# Fitting a nanobody to the helical face of a LysR-type domain

How does a binder grip a surface where small, greasy alanines lie between long, charged side chains? It has to cover the hydrocarbon without stranding the charges away from water. That was the problem posed by this largely helical site on an HTH LysR-type domain-containing protein from Pseudomonadota.

Target sequence: MKPPKLRLKLTFDSGLTVGPGKADLLQGIAAEGSISAAGRRMKMSYKRAWMLVEEMNAVFEAPLVESSRGGASGGGARLTATGEAVLAHYRRLEAITLEQGASEIAGITQLLKPQAD

Starting nanobody: QVQLQESGGGLVQAGGSLRLSCAASGRISFIYYMGWYRQAPGKERELVATIYSGGSTNYADSVRGRFTIARDNAKNTVYLQMNSLNPEDTAVYYCNALIELRGSKLAKDYWGQGTQVTVSS

Modelled complex:
Amino acid sequence: MKPPKLRLKLTFDSGLTVGPGKADLLQGIAAEGSISAAGRRMKMSYKRAWMLVEEMNAVFEAPLVESSRGGASGGGARLTATGEAVLAHYRRLEAITLEQGASEIAGITQLLKPQAD
Amino acid sequence: QVQLQESGGGLVQAGGSLRLSCAASGRISFIYYMGWYRQAPGKERELVATIYSGGSTNYADSVRGRFTIARDNAKNTVYLQMNSLNPEDTAVYYCNALIELRGSKLAKDYWGQGTQVTVSS
């Protein structure tokens, strides 16, 4: 049996949420160097990816993602220092939760009905 | 499986320099950060320096200006250049990294075995 997927969402008083979708987008931008490539990696439209980036950039003290001027291939994007830190904190929170919460996850798991393959 | 291999520790006189290195090996998909912690006898483990995926760095106040962290992305290796060492820098230095393995969506913290740095007066 595979372990369950952990999907953590931080919800702030401002209404901002930071969850696996936004974290995956930040990671994709870090890995691919563009918002459009990150979106394709997630099967997310460019418009949706861009809107999530703008949402995040609007609420932190510094932007998380900055664009870079592109040549023939169009514009690129990268994480700022703030964006790198947000992504790392979120991923570490996931790791802590899975490591420290393993017995609780197991407790829930053992109350599930058996599944067919 | 990830291994963090540390090297470069040892004995050095006060005012001297050392360079630590730590290489990450395994089927790595992404490294969110690499860095160094240290633990002196009888003290809590403390952060020394971190370098993030895009090269941004963070330093403890006690080492700012004296230590420099750098990364070789091609080798998945992080370096800590330690200058102007004093006896209070004596500690076991641990490499630390938050790494996602290929085939896994979950990052984990990994730790090296530790390397001793001793600064004599």

Nothing was measured in a lab: both the structures and the effect of each mutation were computed. Residues are numbered sequentially along each chain, without an antibody numbering scheme.

At the start, the nanobody's CDR1 loop lay against target Q27 and its neighbors, CDR2 sat around target E84, and CDR3 reached from target Q27 across R91 and R92 to L98. Every candidate was a mutated copy of the current lead, the best nanobody so far, and was compared with it.

## 1. Y32S

With Y32S in CDR1, predicted affinity was far lower. The tyrosine had rested against target Q27, L87 and R91 and hydrogen-bonded to Q27 and R91. The serine candidate had no reliable modelled pose, so its contacts were unknown. Serine keeps a hydroxyl but has neither the ring nor its reach, and probably left that patch uncovered.

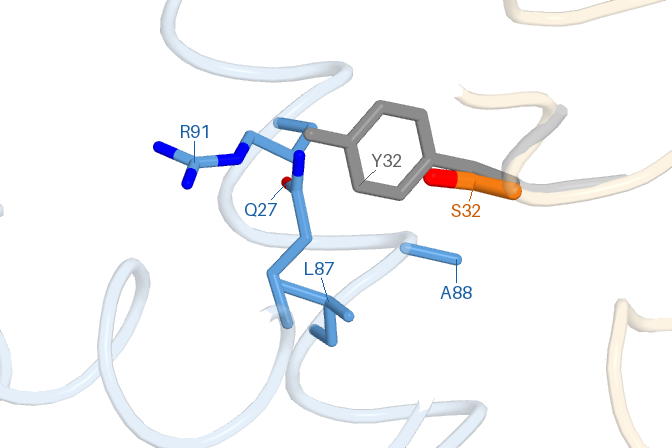
Y32S beside target Q27, L87, A88 and R91, with the old side chain gray, the new one orange and target residues blue. Here and below, any dashes link polar atoms that lie close in one sampled model; a bond that most other predictions lack is treated as absent in the text.

## 2. Y32F, E100Q and K105E

Together, Y32F, E100Q and K105E outperformed the start in silico by a wide margin. F32 kept the ring contacts with target Q27, L87 and R91 while giving up both hydrogen bonds. In CDR3, Q100 preserved the hydrogen bond to target Q27. K105 had only grazed target D24, whereas E105 lay against target K5 and formed a salt bridge with it. Nanobody L106 also picked up target E94.

This comparison alone could not divide the credit. The candidate became the current lead, carrying all three mutations forward.

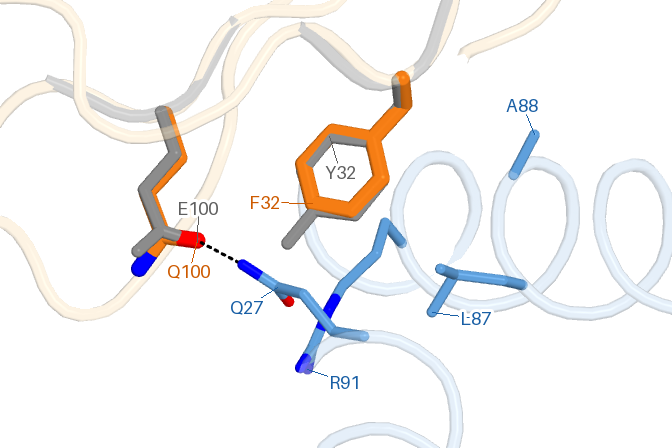
Y32F and E100Q near target Q27, L87, A88 and R91.

## 3. F30N

The predicted effect of F30N, in CDR1, was strongly negative. Phenylalanine had covered target Q27, A30 and A31, but asparagine merely brushed Q27. Alanine methyl groups offer an amide nothing to bond with, so lost nonpolar contact was the likely cost. Farther away, nanobody S56 lost its backbone hydrogen bond to target E84.

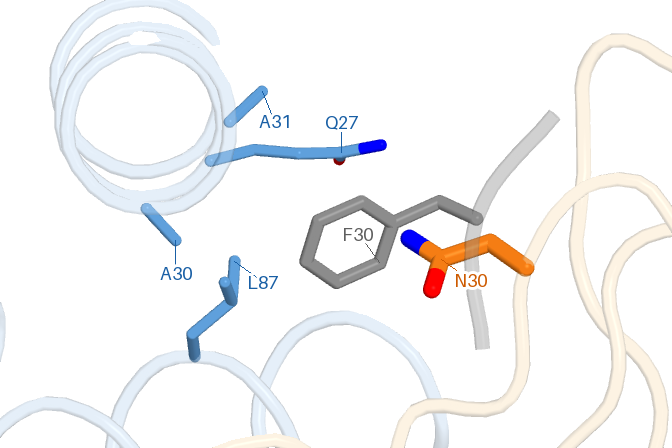
F30N with target Q27, A30, A31 and L87.

## 4. F32Y

F32Y restored the original tyrosine, and the candidate was predicted to bind much more weakly. Yet it regained hydrogen bonds to target Q27 and R91 and touched L87 and A88 as well.

The contacts did not explain this loss. Perhaps the hydroxyl paid more for leaving water than its bonds returned. By isolating this position, the candidate suggested that Y32F had contributed to the earlier gain.

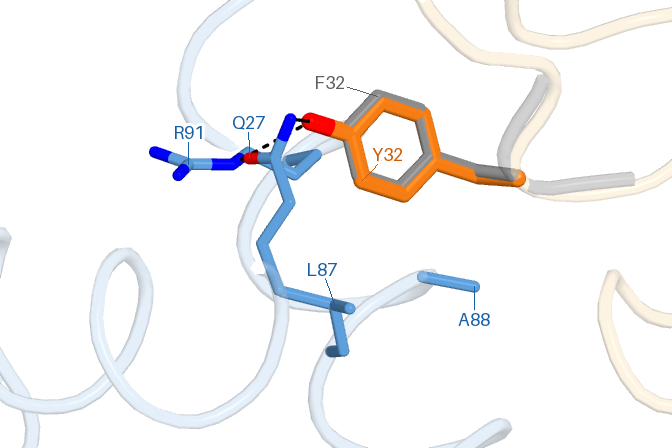
F32Y among target Q27, L87, A88 and R91.

## 5. S56A and K108P

Pairing S56A in CDR2 with K108P in CDR3 gave much lower predicted affinity. Serine had held target E84 through both a side-chain and a backbone hydrogen bond; alanine kept only the contact with target A81. Nanobody S53 took up a bond to E84, while L98 shifted from target R91 toward A88.

Position 108 hardly reached target A95 before or after, but proline could have distorted the loop, so neither mutation could be blamed alone.

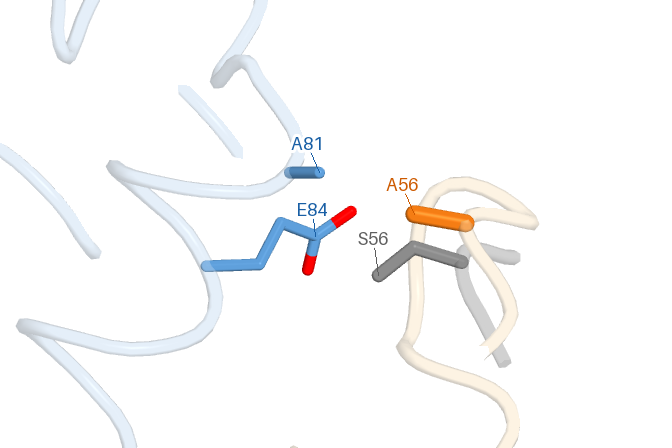
S56A next to target A81 and E84.

## 6. A107D

A107D, in CDR3, underperformed severely in silico. The alanine had made only glancing contact with target A95, and the aspartate candidate could not be placed with confidence. The old contact explained little, though a carboxylate might have been cramped here or repelled by nearby target E94.

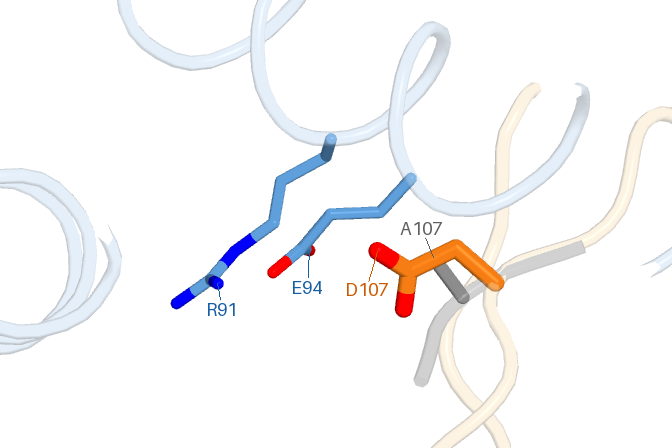
A107D near target R91 and E94.

## 7. E105Q and K108E

The CDR3 pair E105Q and K108E was predicted to bind more weakly. Neutral Q105 lost the salt bridge to target K5 and found no lasting partner, while E108, like the lysine, only skimmed target A95. Nanobody F30 also slipped off target A31. The missing charge pair was a plausible cause, although the second mutation might have mattered too.

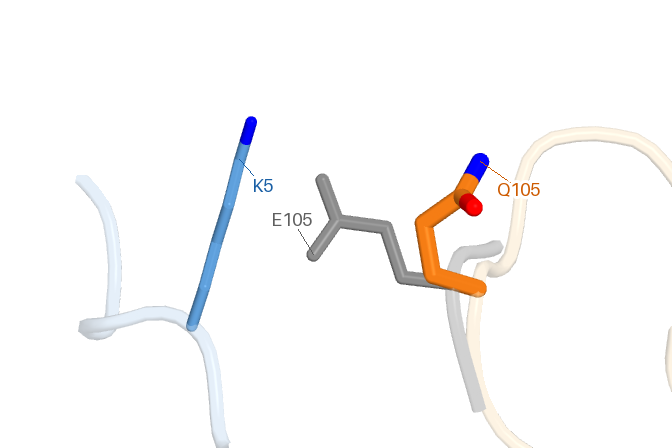
E105Q and target K5.

## 8. F30D

For F30D, predicted affinity was again far lower. Aspartate hydrogen-bonded to target Q27 but gave up the ring's coverage of Q27, A30 and A31, and nanobody S56 once more lost its backbone bond to target E84. One polar bond apparently could not replace a broad nonpolar contact.

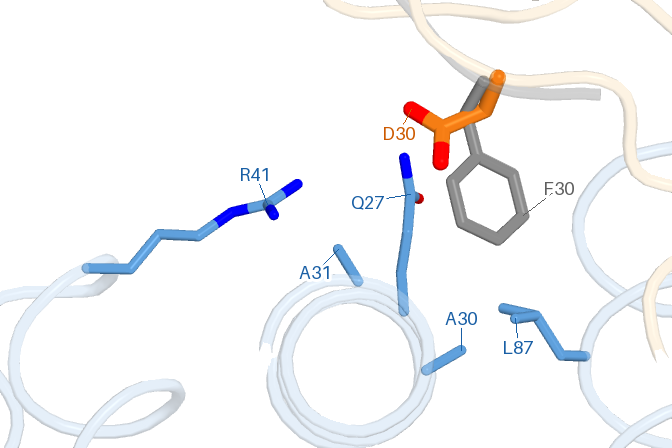
F30D with target Q27, A30, A31, R41 and L87.

## 9. S56Y

S56Y had a negative predicted effect. Tyrosine reached target R78 with a hydrogen bond and lay across T80, A81 and E84, but both of serine's bonds to E84 disappeared. Nanobody S53 again supplied a substitute. Since the alanine candidate had lost the same bonds, a small hydrogen-bond donor seemed to suit this spot better than added surface.

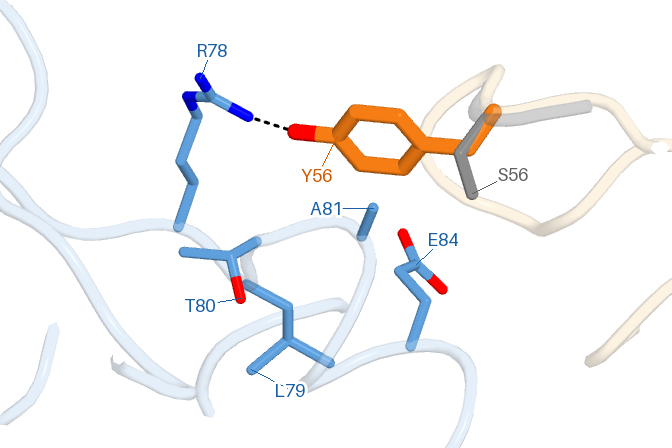
S56Y alongside target R78, L79, T80, A81 and E84.

## 10. S29D and D109E

The candidate with S29D and D109E was predicted to bind more tightly. Position 29, in CDR1, had no persistent target contact either way, and position 109, in CDR3, kept its salt bridge to target R92.

The contacts therefore left the gain unexplained. Glutamate's extra methylene might have eased the bridge's geometry, or the added charge at 29 might have acted at a distance. Both mutations entered the current lead.

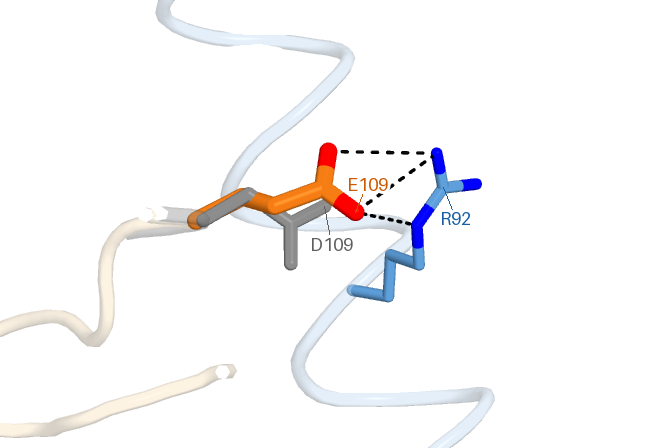
D109E facing target R92.

## 11. L106Y

Next came L106Y in CDR3, and its predicted effect was positive. Leucine had touched target E94 and L98. Tyrosine kept both, extended onto target L6 and hydrogen-bonded to that residue's backbone.

The longer side chain thus linked a target helix to a loop near the N terminus, probably profiting from both a leucine-rich surface and a polar partner. Y106 was carried forward in the current lead.

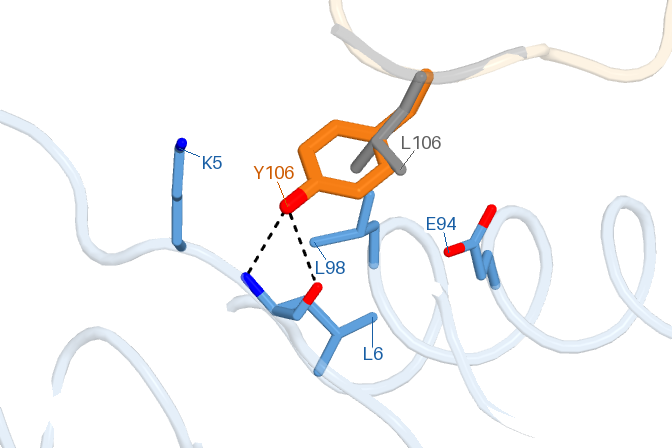
L106Y among target K5, L6, E94 and L98.

## 12. F32V, Y33R and Y106R

Combining F32V, Y33R and Y106R made predicted affinity far lower, and no dependable pose emerged. In the current lead, F32 had covered target Q27, L87, A88 and R91; Y33 had met target A88 and R92; and Y106 had spanned target L6, E94 and L98.

Three rings vanished at once, and a positive charge arrived where it could face target R92. Lost packing and repulsion were both plausible, but could not be separated.

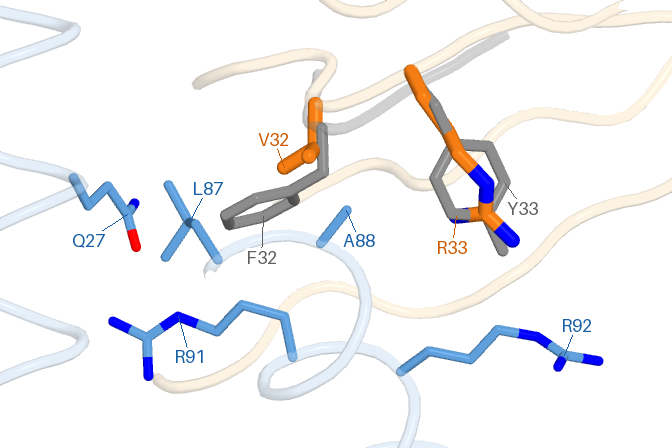
F32V and Y33R, laid onto the earlier design's pose, with target Q27, L87, A88, R91 and R92.

## 13. L98E

On its own, L98E in CDR3 underperformed heavily in silico and left the pose uncertain. The nanobody's leucine had nestled against target R91 and R92. Two arginines might seem to invite an acid, but their side chains also have hydrocarbon stems. Leucine probably used those stems, in a space ill suited to a charge.

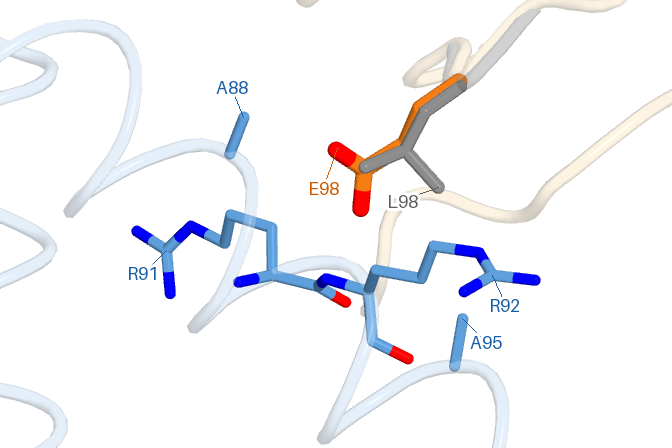
L98E, laid onto the earlier design's pose, with target A88, R91, R92 and A95.

## 14. Y52V and Y106F

With Y52V and Y106F, the nanobody was predicted to bind far more weakly. In CDR2, Y52 had covered target E84, A85 and A88, whereas valine reached only E84. Nanobody S56 lost both bonds to E84, and Y33 left target A88. F106 retained target L6, E94 and L98 but lacked the backbone hydrogen bond.

The wider disruption around CDR2 hinted that Y52 supported its neighbors, though neither mutation was tested alone.

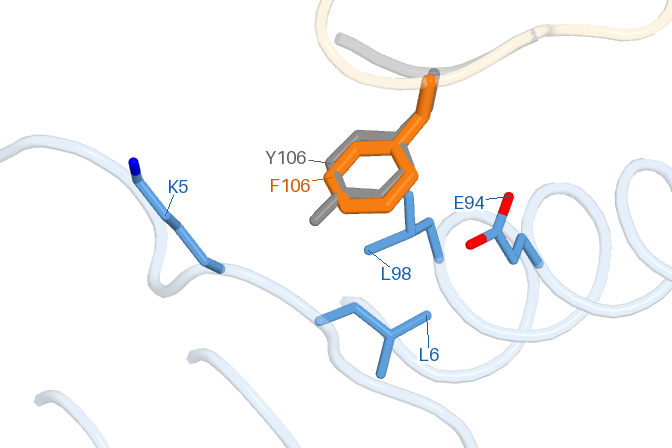
Y106F with target K5, L6, E94 and L98.

## 15. Y52D, L98F and A107D

Y52D, L98F and A107D together had a large negative predicted effect, with no trustworthy pose. They replaced the ring over target E84, A85 and A88, the leucine against target R91 and R92, and the alanine near target A95.

An aspartate at 52 might have repelled target E84. But A107D had already caused a large loss alone, so little could be concluded about the other two.

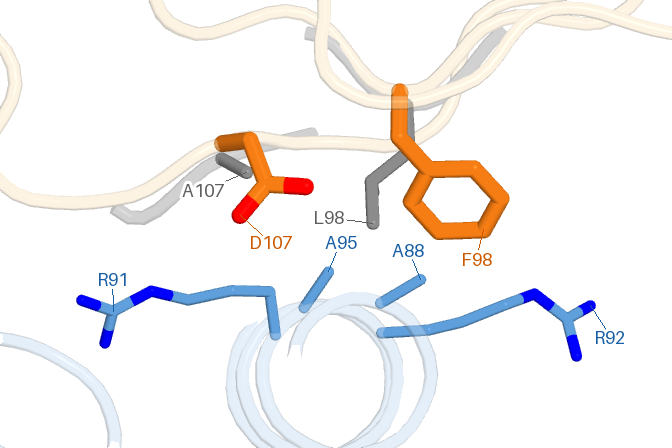
L98F and A107D, laid onto the earlier design's pose, with target A88, R91, R92 and A95.

## 16. F30L

Predicted affinity was lower with F30L. Leucine stayed against target Q27 but no longer covered A30 and A31, and nanobody Q100 lost its hydrogen bond to Q27. The loss was milder than those seen with asparagine or aspartate in the earlier lead, suggesting that nonpolar character helped but the ring's breadth mattered too.

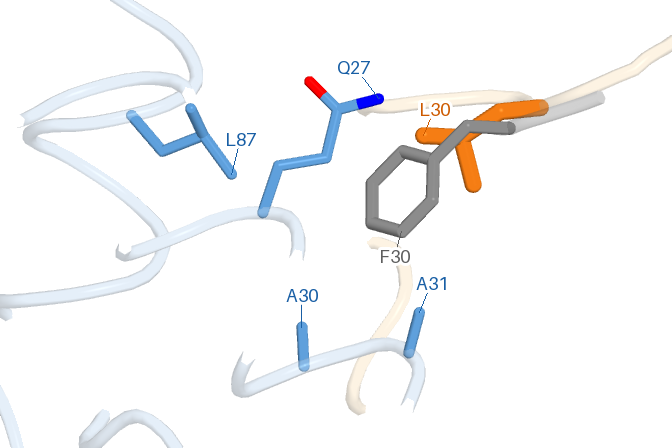
F30L beside target Q27, A30, A31 and L87.

## 17. F32Y, G55T and Y106W

The trio F32Y, G55T and Y106W underperformed the current lead in silico. Y32 again added hydrogen bonds to target Q27 and R91, while position 55 in CDR2 remained at the fringe of target E84. W106 touched target K5 and L98 but lost E94 and L6, including the backbone bond. Nanobody Q100 also let go of target Q27.

The result fit the earlier preference for F32, without showing what each mutation contributed.

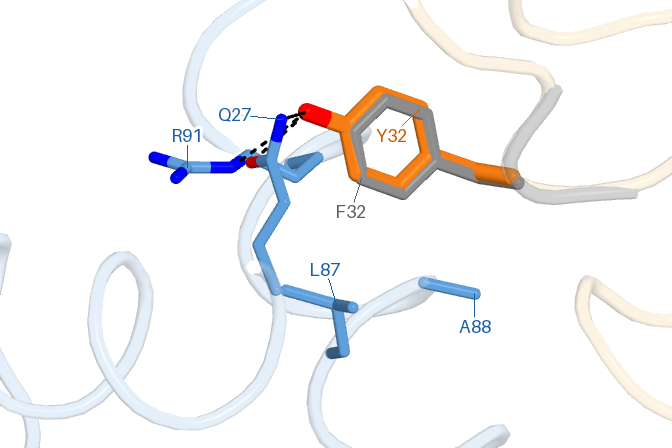
F32Y against target Q27, L87, A88 and R91.

## 18. Y33G

Y33G, in CDR1, left predicted affinity essentially unchanged. Tyrosine had leaned on target A88 and R92 and hydrogen-bonded to R92; glycine made no consistent contact. Nanobody N96 gained a hydrogen bond to R92, which may have compensated. A well-connected residue thus appeared dispensable, though the current lead kept its tyrosine.

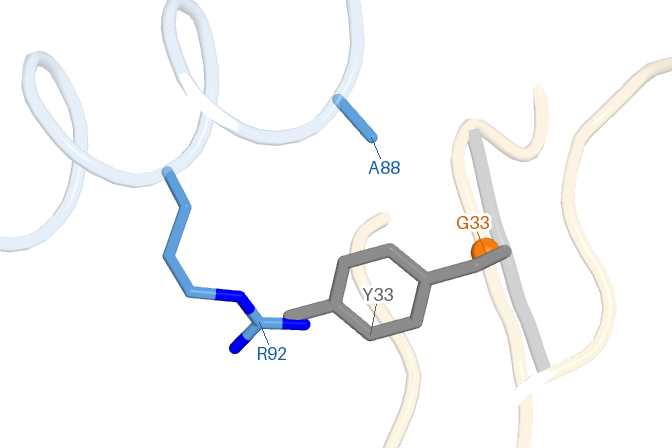
Y33G near target A88 and R92.

## What the predictions favored

The best design overall was candidate 11, which carried S29D, Y32F, E100Q, K105E, L106Y and D109E. It had a confidently modelled interface and far higher predicted affinity than the start.

Final nanobody: QVQLQESGGGLVQAGGSLRLSCAASGRIDFIFYMGWYRQAPGKERELVATIYSGGSTNYADSVRGRFTIARDNAKNTVYLQMNSLNPEDTAVYYCNALIQLRGSEYAKEYWGQGTQVTVSS

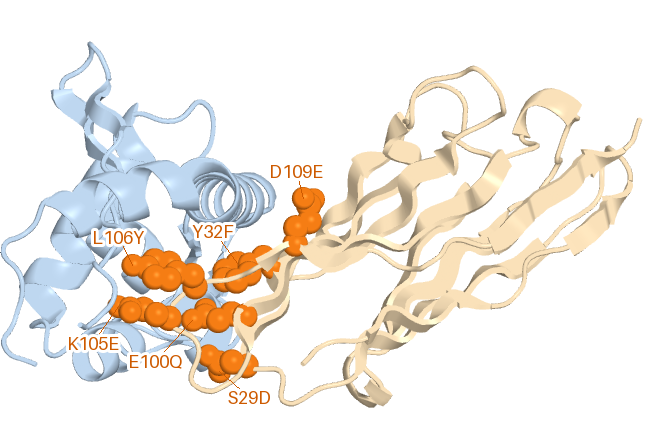
The whole final complex, with the target pale blue, the nanobody pale orange and side chains that differ from the start as orange spheres.

At the core, the predictions favored nonpolar cover: F30 over target Q27, A30 and A31, F32 between target L87 and R91, and the nanobody's L98 against target R91 and R92. Around that core they favored well-placed polar groups, with S56 bonding to target E84 and Y106 reaching the backbone of target L6. Less directly, since the evidence came from combined mutations, they supported a ring at 52 over target A85 and A88, and glutamates at 105 and 109 facing target K5 and R92. Position 33 could do without its ring.

The predictions disfavored smaller or polar residues at 30, serine or tyrosine at 32, a bulky ring at 56, and acids at 98 or 107. On this target, an extra hydrogen bond or charge was worth seeking mainly where it left the nonpolar contacts undisturbed.